The target is a Bacteroidota protein of the polyketide cyclase / dehydrase and lipid transport family: MKITTQIEINASSQEVWKILMDTNSYPEWNPFVKSLSGHLAEGSRIKVKLPGMTFTPTIMTINPNKAFRWKGKLMIKGLFDGEHSFQLQALANGNTLFLHQETFSGWLVPLFKKQLLTSTKDGFEAMNKALKARVESQSTIAPSPQSLRQSTDSSQ

The starting design is a 90-residue minibinder: GLSPRERALRAIDRAFEALVTAPGTTFIFPLEEEFRRARRRARRAHREVRREIREAPDNDEAMRRVLRRGLRRLAEALELDADEVDELFD

Folding the sequences together gives this model.
């Protein structure tokens, strides 16, 4: 079972990647990944705190400006496992398409189908919007002539 | 190896622990009091399913039937997608 979400961010992939890799700041802005700590290297175990859970996955991929993925058991191994993926695609207009995905596997996964398709997907979308808002707030957006609109480009 | 009954007992105990103690269960019950009530329901169901496994004939067909029914009762107690239990046995 797979959840896929995406959002277009008005910044380069390098700018998005800088915020995504600043994991020490996640508690300041990230409504879904509440914290992420540990050594950021392929093969390293990290500690990830989500709403209502903490787990210790292994980093599968760190491909600068393109992909950050981790994999681990969300419950007892083989019963409910997940591979979490952040991907950046540079767009021709200079923006970035942020793909936020997870693949779920294990014997008990069907019992969570409703929650995964609703609450978990909503959590992914909340993070996507927060990442967009943080990246774009640190991009120098020329405020004139839009200075009178007052932060309408920010998301919640 | 293990008898059909012994395998069924292990399976239901592993499922109970996974469903009751694992982080995924907290996504369903954001309030701690709701989670405690659901856990108590699930624990009662778990004890009843274990009793049924001990009382049923010790063969693969009987144990599969009791285990399927028991998983449905656990899922119901935790307000999970109990209707999907049959897919676990496909």
């Amino acid at each position: 079972m797979k959840i896929t979400t995406q959002i277009e961010i008005n910044a380069s992939s390098q700018e998005v990647w800088k915020i995504l890799m600043d994991t020490n700041s996640y508690p300041e802005w990230n409504p879904f990944v509440k914290s992420l700590s540990g050594h950021l290297a392929e093969g390293s175990r990290i500690k990830v705190k989500l709403p209502g859970m903490t787990f210790t996955p292994t980093i599968m991929t760190i491909n600068p400006n393109k992909a950050f993925r981790w994999k681990g058991k969300l419950m007892i191994k083989g019963l409910f496992d997940g591979e979490h993926s952040f991907q950046l695609q540079a767009l021709a207009n200079g923006n970035t398409l942020f793909l936020h995905q997870e693949t779920f596997s294990g014997w008990l996964v069907p019992l969570f189908k409703k929650q995964l398709l609703t609450s978990t997907k909503d959590g992914f979308e909340a993070m996507n919007k927060a990442l967009k808002a943080r990246v774009e707030s640190q991009s120098t957006i020329a405020p004139s002539p839009q200075s009178l609109r007052q932060s309408t480009d920010s998301s919640q | 190896g293990l008898s059909p009954r012994e395998r069924a007992l292990r399976a239901i105990d592993r499922a109970f622990e996974a469903l009751v103690t694992a982080p995924g269960t907290t996504f369903i019950f954001p309030l701690e009091e709701e989670f405690r009530r659901a856990r108590r329901r699930a624990r009662r169901a778990h004890r009843e399913v274990r009793r049924e496994i001990r009382e049923a004939p010790d063969n693969d067909e009987a144990m599969r039937r009791v285990l399927r029914r028991g998983l449905r009762r656990l899922a119901e107690a935790l307000e999970l997608d109990a209707d999907e239990v049959d897919e676990l046995f496909d």

The site centers on a hydrophobic stretch of the target: W107, L108, P110, L111 and F112. The binder meets it with L19, I28, L71, L80 and L88, while its D81 forms a backbone-to-backbone hydrogen bond with target L111. The binder's first helix also reaches target G52, M75 and I76. All structures and binding effects here are computed, and none has been tested experimentally.

Each trial makes substitutions in the best binder so far, called the template. Residues belong to the binder unless marked as the target's.

Trial 1 combines P23S in helix 1 with E84K in helix 4. P23 grazes the target's G52 loop and L74, and E84 rests on target P110. The predicted effect on binding is strongly favorable, and this variant becomes the template. The binder shifts: S23 brushes target F112, A22 gains target F80 and F112, and T25 gains target F55, although T26 and D81 lose hydrogen bonds to target G52 and K113. K84 stays on target P110. Removing a proline may let the helix settle differently, but neither substitution is tested alone.

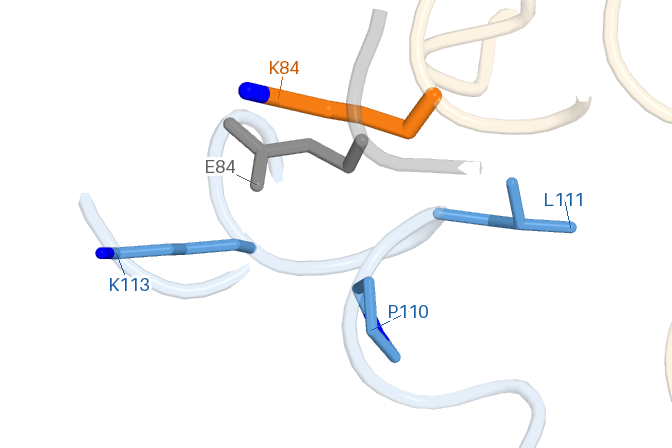
E84K is shown with the old side chain gray, the new one orange, and target P110, L111 and K113 blue. Here and below, any dashes link polar atoms that lie close in one sampled model; a bond that most other predictions lack is treated as absent in the text.

Trial 2 makes S23W and D81I, replacing the serine near target F112 and the loop aspartate bonded to target L111. With these substitutions, modeled binding appears greatly diminished. No reliable placement emerges. Branched isoleucine may distort the loop, or tryptophan may crowd the interface.

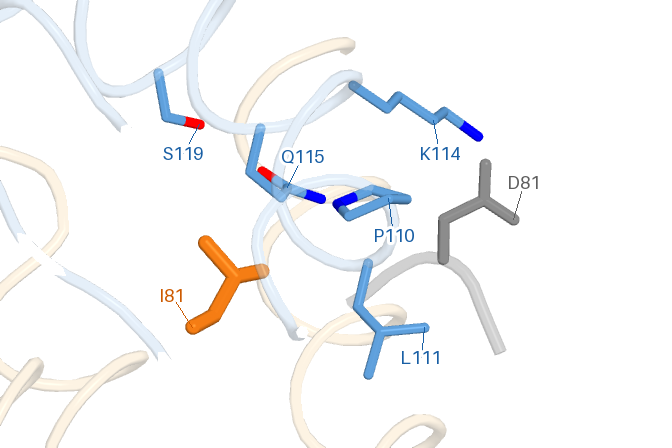
D81I is overlaid on the template's pose near target L111 and K114.

Trial 3 introduces R14E and L71E. R14 in helix 1 touches target I76, and L71 in helix 3 lies against target W107. Predicted binding is far worse than the template's, with no dependable bound arrangement. Both glutamates would face nonpolar partners, which probably cannot compensate for stripping water from a charge.

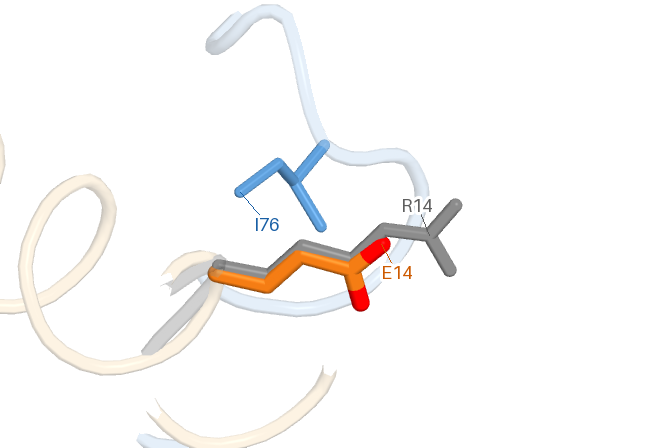
R14E is overlaid on the template's pose beside target I76.

Trial 4 pairs S23P, near target F112, with L80K, at a loop leucine nestled against target L111 and F112. Computationally, this binder compares very unfavorably with the template, and its position is uncertain. Lysine plausibly suits that oily patch poorly, though restoring proline may also undo the earlier shift.

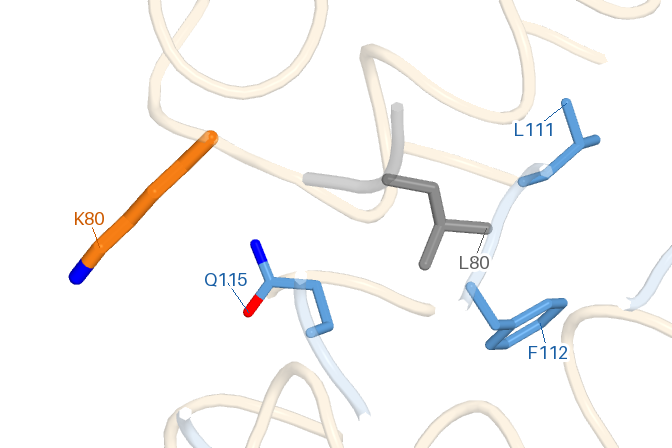
L80K is overlaid on the template's pose by target L111, F112 and Q115.

Trial 5 tries A75M and L80W. A75 in helix 3 only skims target L111, while L80 contacts target L111 and F112. The computed verdict is strongly unfavorable. The binder finds no convincing fit, suggesting that size matters here even when side chains remain hydrophobic.

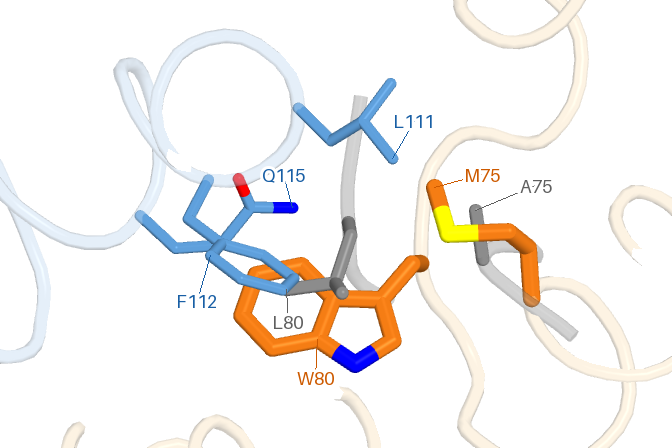
L80W and A75M appear with target L111, F112 and Q115.

Trial 6 places L19K and A22E in helix 1, where L19 meets target L108 and F112, and A22 meets target F80 and F112. In their presence, predicted binding appears sharply reduced. New contacts cannot be assigned with confidence, but burying charges around target F112 is a likely cost.

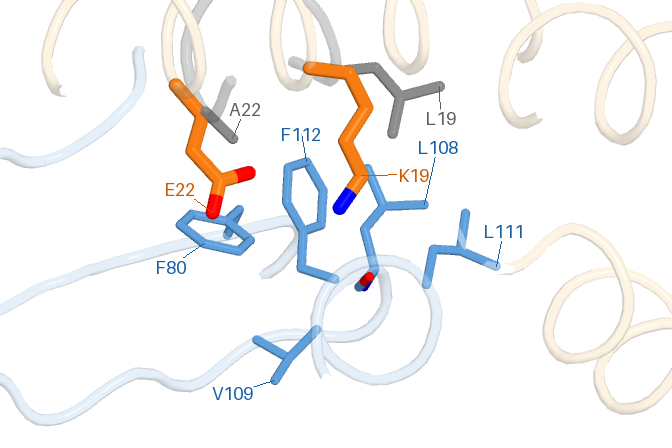
L19K and A22E are overlaid on the template's pose near target F80, L108 and F112.

Trial 7 makes G24F and L31E. G24 in helix 1 lightly touches target L50 and M53, and loop residue L31 has no consistent target partner. Binding is expected to be worse than the template's. F24 spreads across target L50, P51, G52 and M53, while E31 remains unengaged. The contacts do not explain the decline, a reminder that touching more surface need not improve a design.

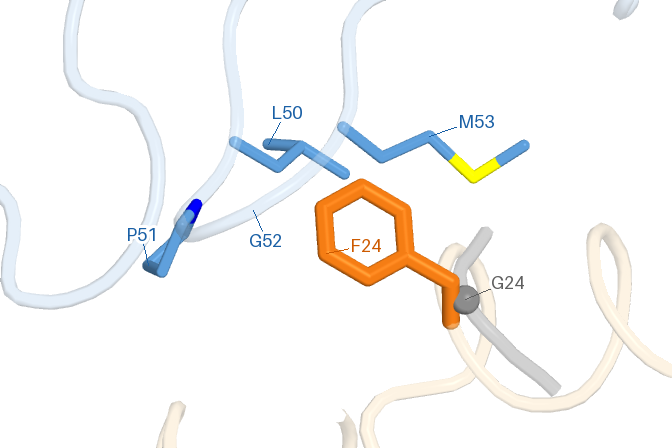
G24F is shown beside target L50, P51, G52 and M53.

Trial 8 combines L19F with I28K. Both original residues touch target F112, with L19 also on target L108 and loop residue I28 on target Q115. In the model, the variant binds much less favorably than the template. F19 now meets target L108 and L111, K28 keeps only target Q115, and D81 loses its packing and backbone bond with target L111. Withdrawing from target F112 and loosening D81 probably both contribute.

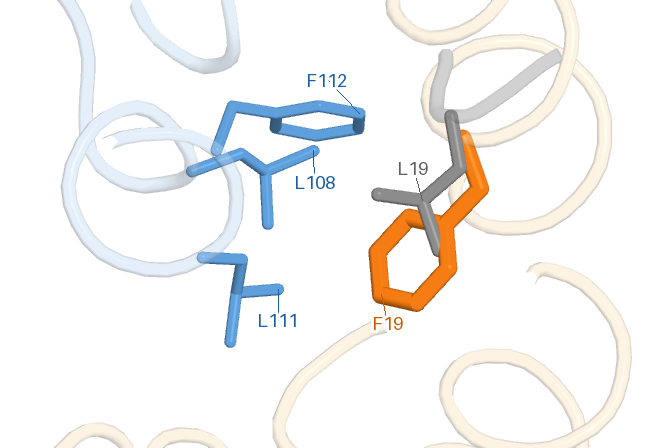
L19F appears with target L108, L111 and F112.

Trial 9 introduces E79D and L88E. The backbone of loop residue E79 bonds to target Q115, and L88 in helix 4 leans on target W107 and L111. The predicted effect is neutral, so the template stays. D79 keeps the bond, which needs no particular side chain. E88 touches target W107 and P110, K84 picks up target L111, and R39 loses a hydrogen bond to target G52. Position 88 may be exposed enough for glutamate to pack while its charge stays in water.

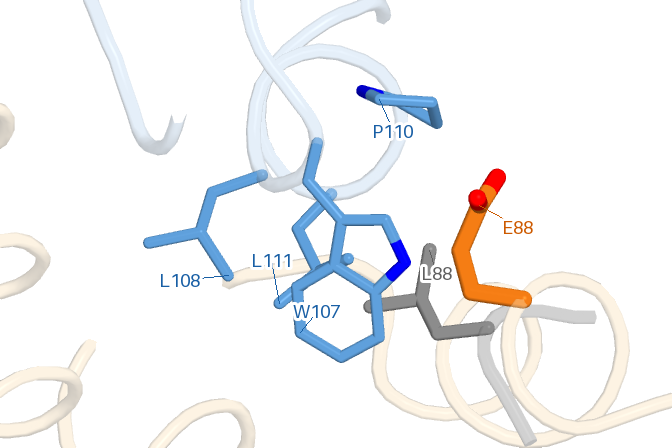
L88E is shown with target W107, L108, P110 and L111.

Trial 10 tries E17W and V85Y. E17 in helix 1 scarcely reaches target M75, while V85 in helix 4 sits against target L111. With this pair, computed binding appears much weaker. W17 finds no lasting partner and Y85 stays on target L111, but D81 no longer packs there and A18 leaves target L79. The larger side chains may push their neighbors out of place.

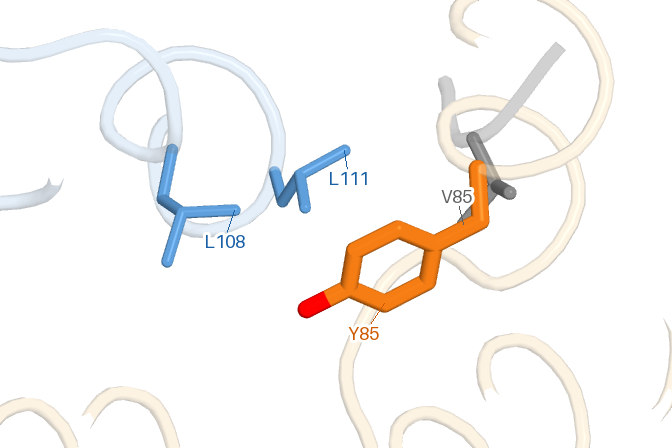
V85Y appears beside target L108 and L111.

Trial 11 makes F27G and K84E. F27, in the loop after helix 1, contacts target F32, and K84 contacts target P110. Predicted binding is better than the template's, and both substitutions are carried forward. G27 merely grazes target F32, S119 and T120, and E84 remains on target P110. G24 gains a backbone-to-backbone bond with target M53, the I28 backbone bonds to target S119, and D81 packs against target K114, while R39 loses its bond to target G52. A small, flexible glycine may let the backbone approach more closely, though its effect is not separated from that of K84E.

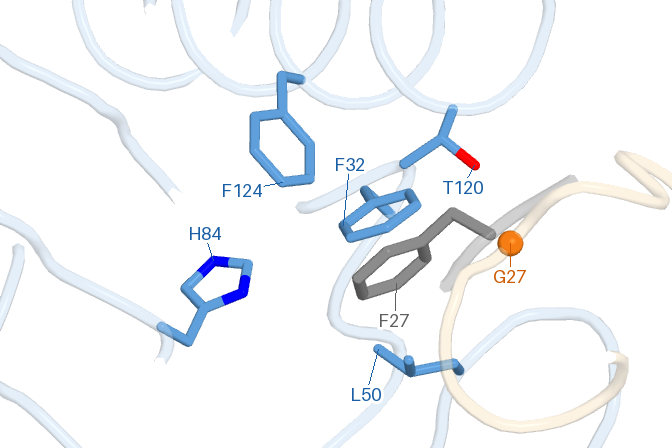
F27G is shown among target F32, L50, H84, T120 and F124.

Trial 12 pairs L71Y with D81Y. L71 touches target W107, and D81 holds both its backbone bond to target L111 and a salt bridge to target K114. Computationally, this binder fares far worse than the new template and has no trustworthy placement. Tyrosine cannot supply the salt bridge, and either ring may be too bulky.

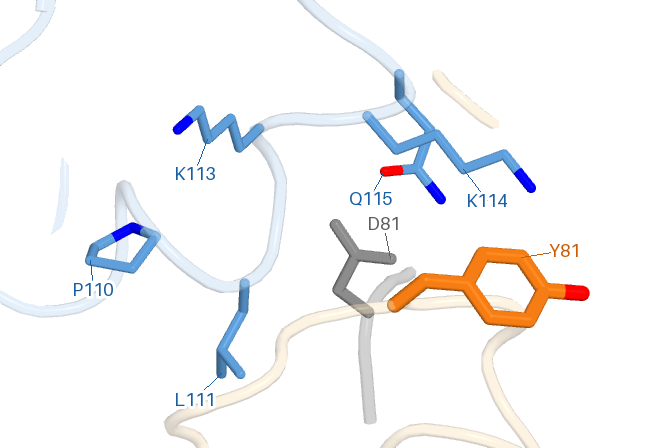
D81Y appears with target P110, L111, K113, K114 and Q115.

Trial 13 combines G24S with L80Y, changing the glycine bonded to target M53 and the leucine on target L111 and F112. The prediction for binding is strongly unfavorable. The complex is left poorly defined. As with lysine and tryptophan, tyrosine may miss the fit of leucine at position 80, although serine could also disturb the close approach at position 24.

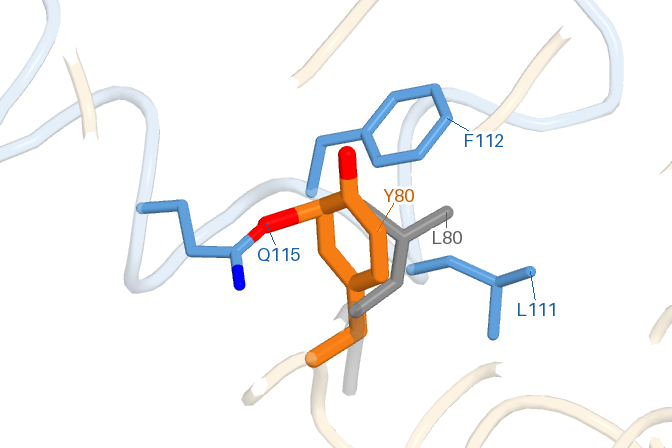
L80Y is shown by target L111, F112 and Q115.

Trial 14 introduces F35I and L88Y. F35 in helix 2 covers target G52 and M53, and L88 meets target W107 and L111. With both present, modeled binding appears severely diminished, and no clear docking geometry results. Isoleucine may fail to replace the flat aromatic surface, or tyrosine may not fit where the slimmer glutamate does.

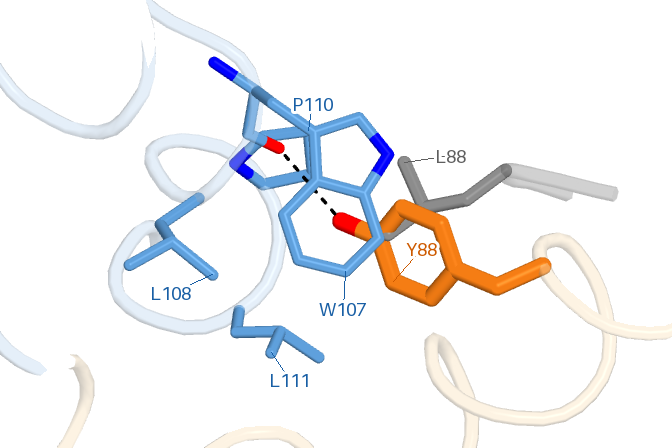
L88Y appears with target W107, L108, P110 and L111.

Trial 15 makes I28T and D81L. I28 lies on target F112 and Q115 and bonds through its backbone to target S119, while D81 engages target L111 and K114. Expected binding is far below the template's, without a credible bound position. Threonine offers less nonpolar surface and leucine removes the negative charge, so either could be responsible.

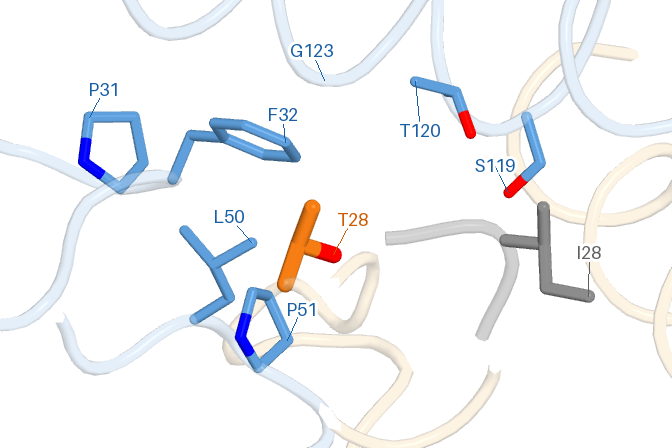
I28T is overlaid on the template's pose near target F32, S119 and T120.

Trial 16 tries T25V and F89V. T25 in helix 1 contacts target M53 and F55, and F89 in helix 4 just reaches target W107. Computationally, the variant binds less favorably than the template. V25 retains only target F55, V89 has no stable contact, and G24 loses its bond to target M53, although E32 gains target G52. Since valine resembles threonine in shape, the hydroxyl may help position this segment, but F89V could contribute too.

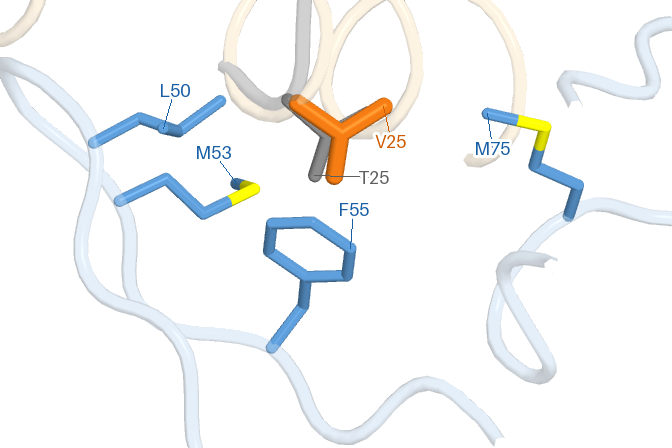
T25V is shown with target L50, M53, F55 and M75.

The best design overall comes from trial 11, differs from the start by P23S and F27G, and is predicted to bind far better than the start: GLSPRERALRAIDRAFEALVTASGTTGIFPLEEEFRRARRRARRAHREVRREIREAPDNDEAMRRVLRRGLRRLAEALELDADEVDELFD

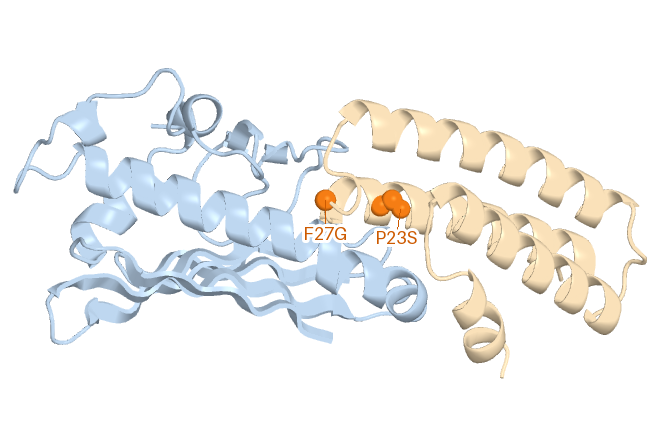
The final complex shows the target in pale blue and the binder in pale orange, with side chains that differ from the start as orange spheres.

For this target, the predictions favor closely fitting aliphatic side chains on the hydrophobic stretch. L19, A22, I28 and L80 surround target F112, while L80, V85 and L88 cover target L111, and L71 and L88 meet target W107. Aspartate is favored at position 81, where it combines a backbone bond to target L111 with a salt bridge to target K114.

Around the end of helix 1, the predictions favor small residues: S23, G24, T25 and G27. These accompany backbone bonds from G24, T26 and I28 to target M53, T120 and S119, respectively, with aromatic F35 lying over the target's G52 loop. There appears to be some latitude for aspartate at 79, either charge at 84 and glutamate at 88.

Because the substitutions come in pairs, these individual preferences remain inferences. Taken together, the predictions argue against charges at positions 19, 22, 28, 71 and 80, against proline at 23, against hydrophobic replacements for D81, and against large aromatic rings where leucine or valine already fits.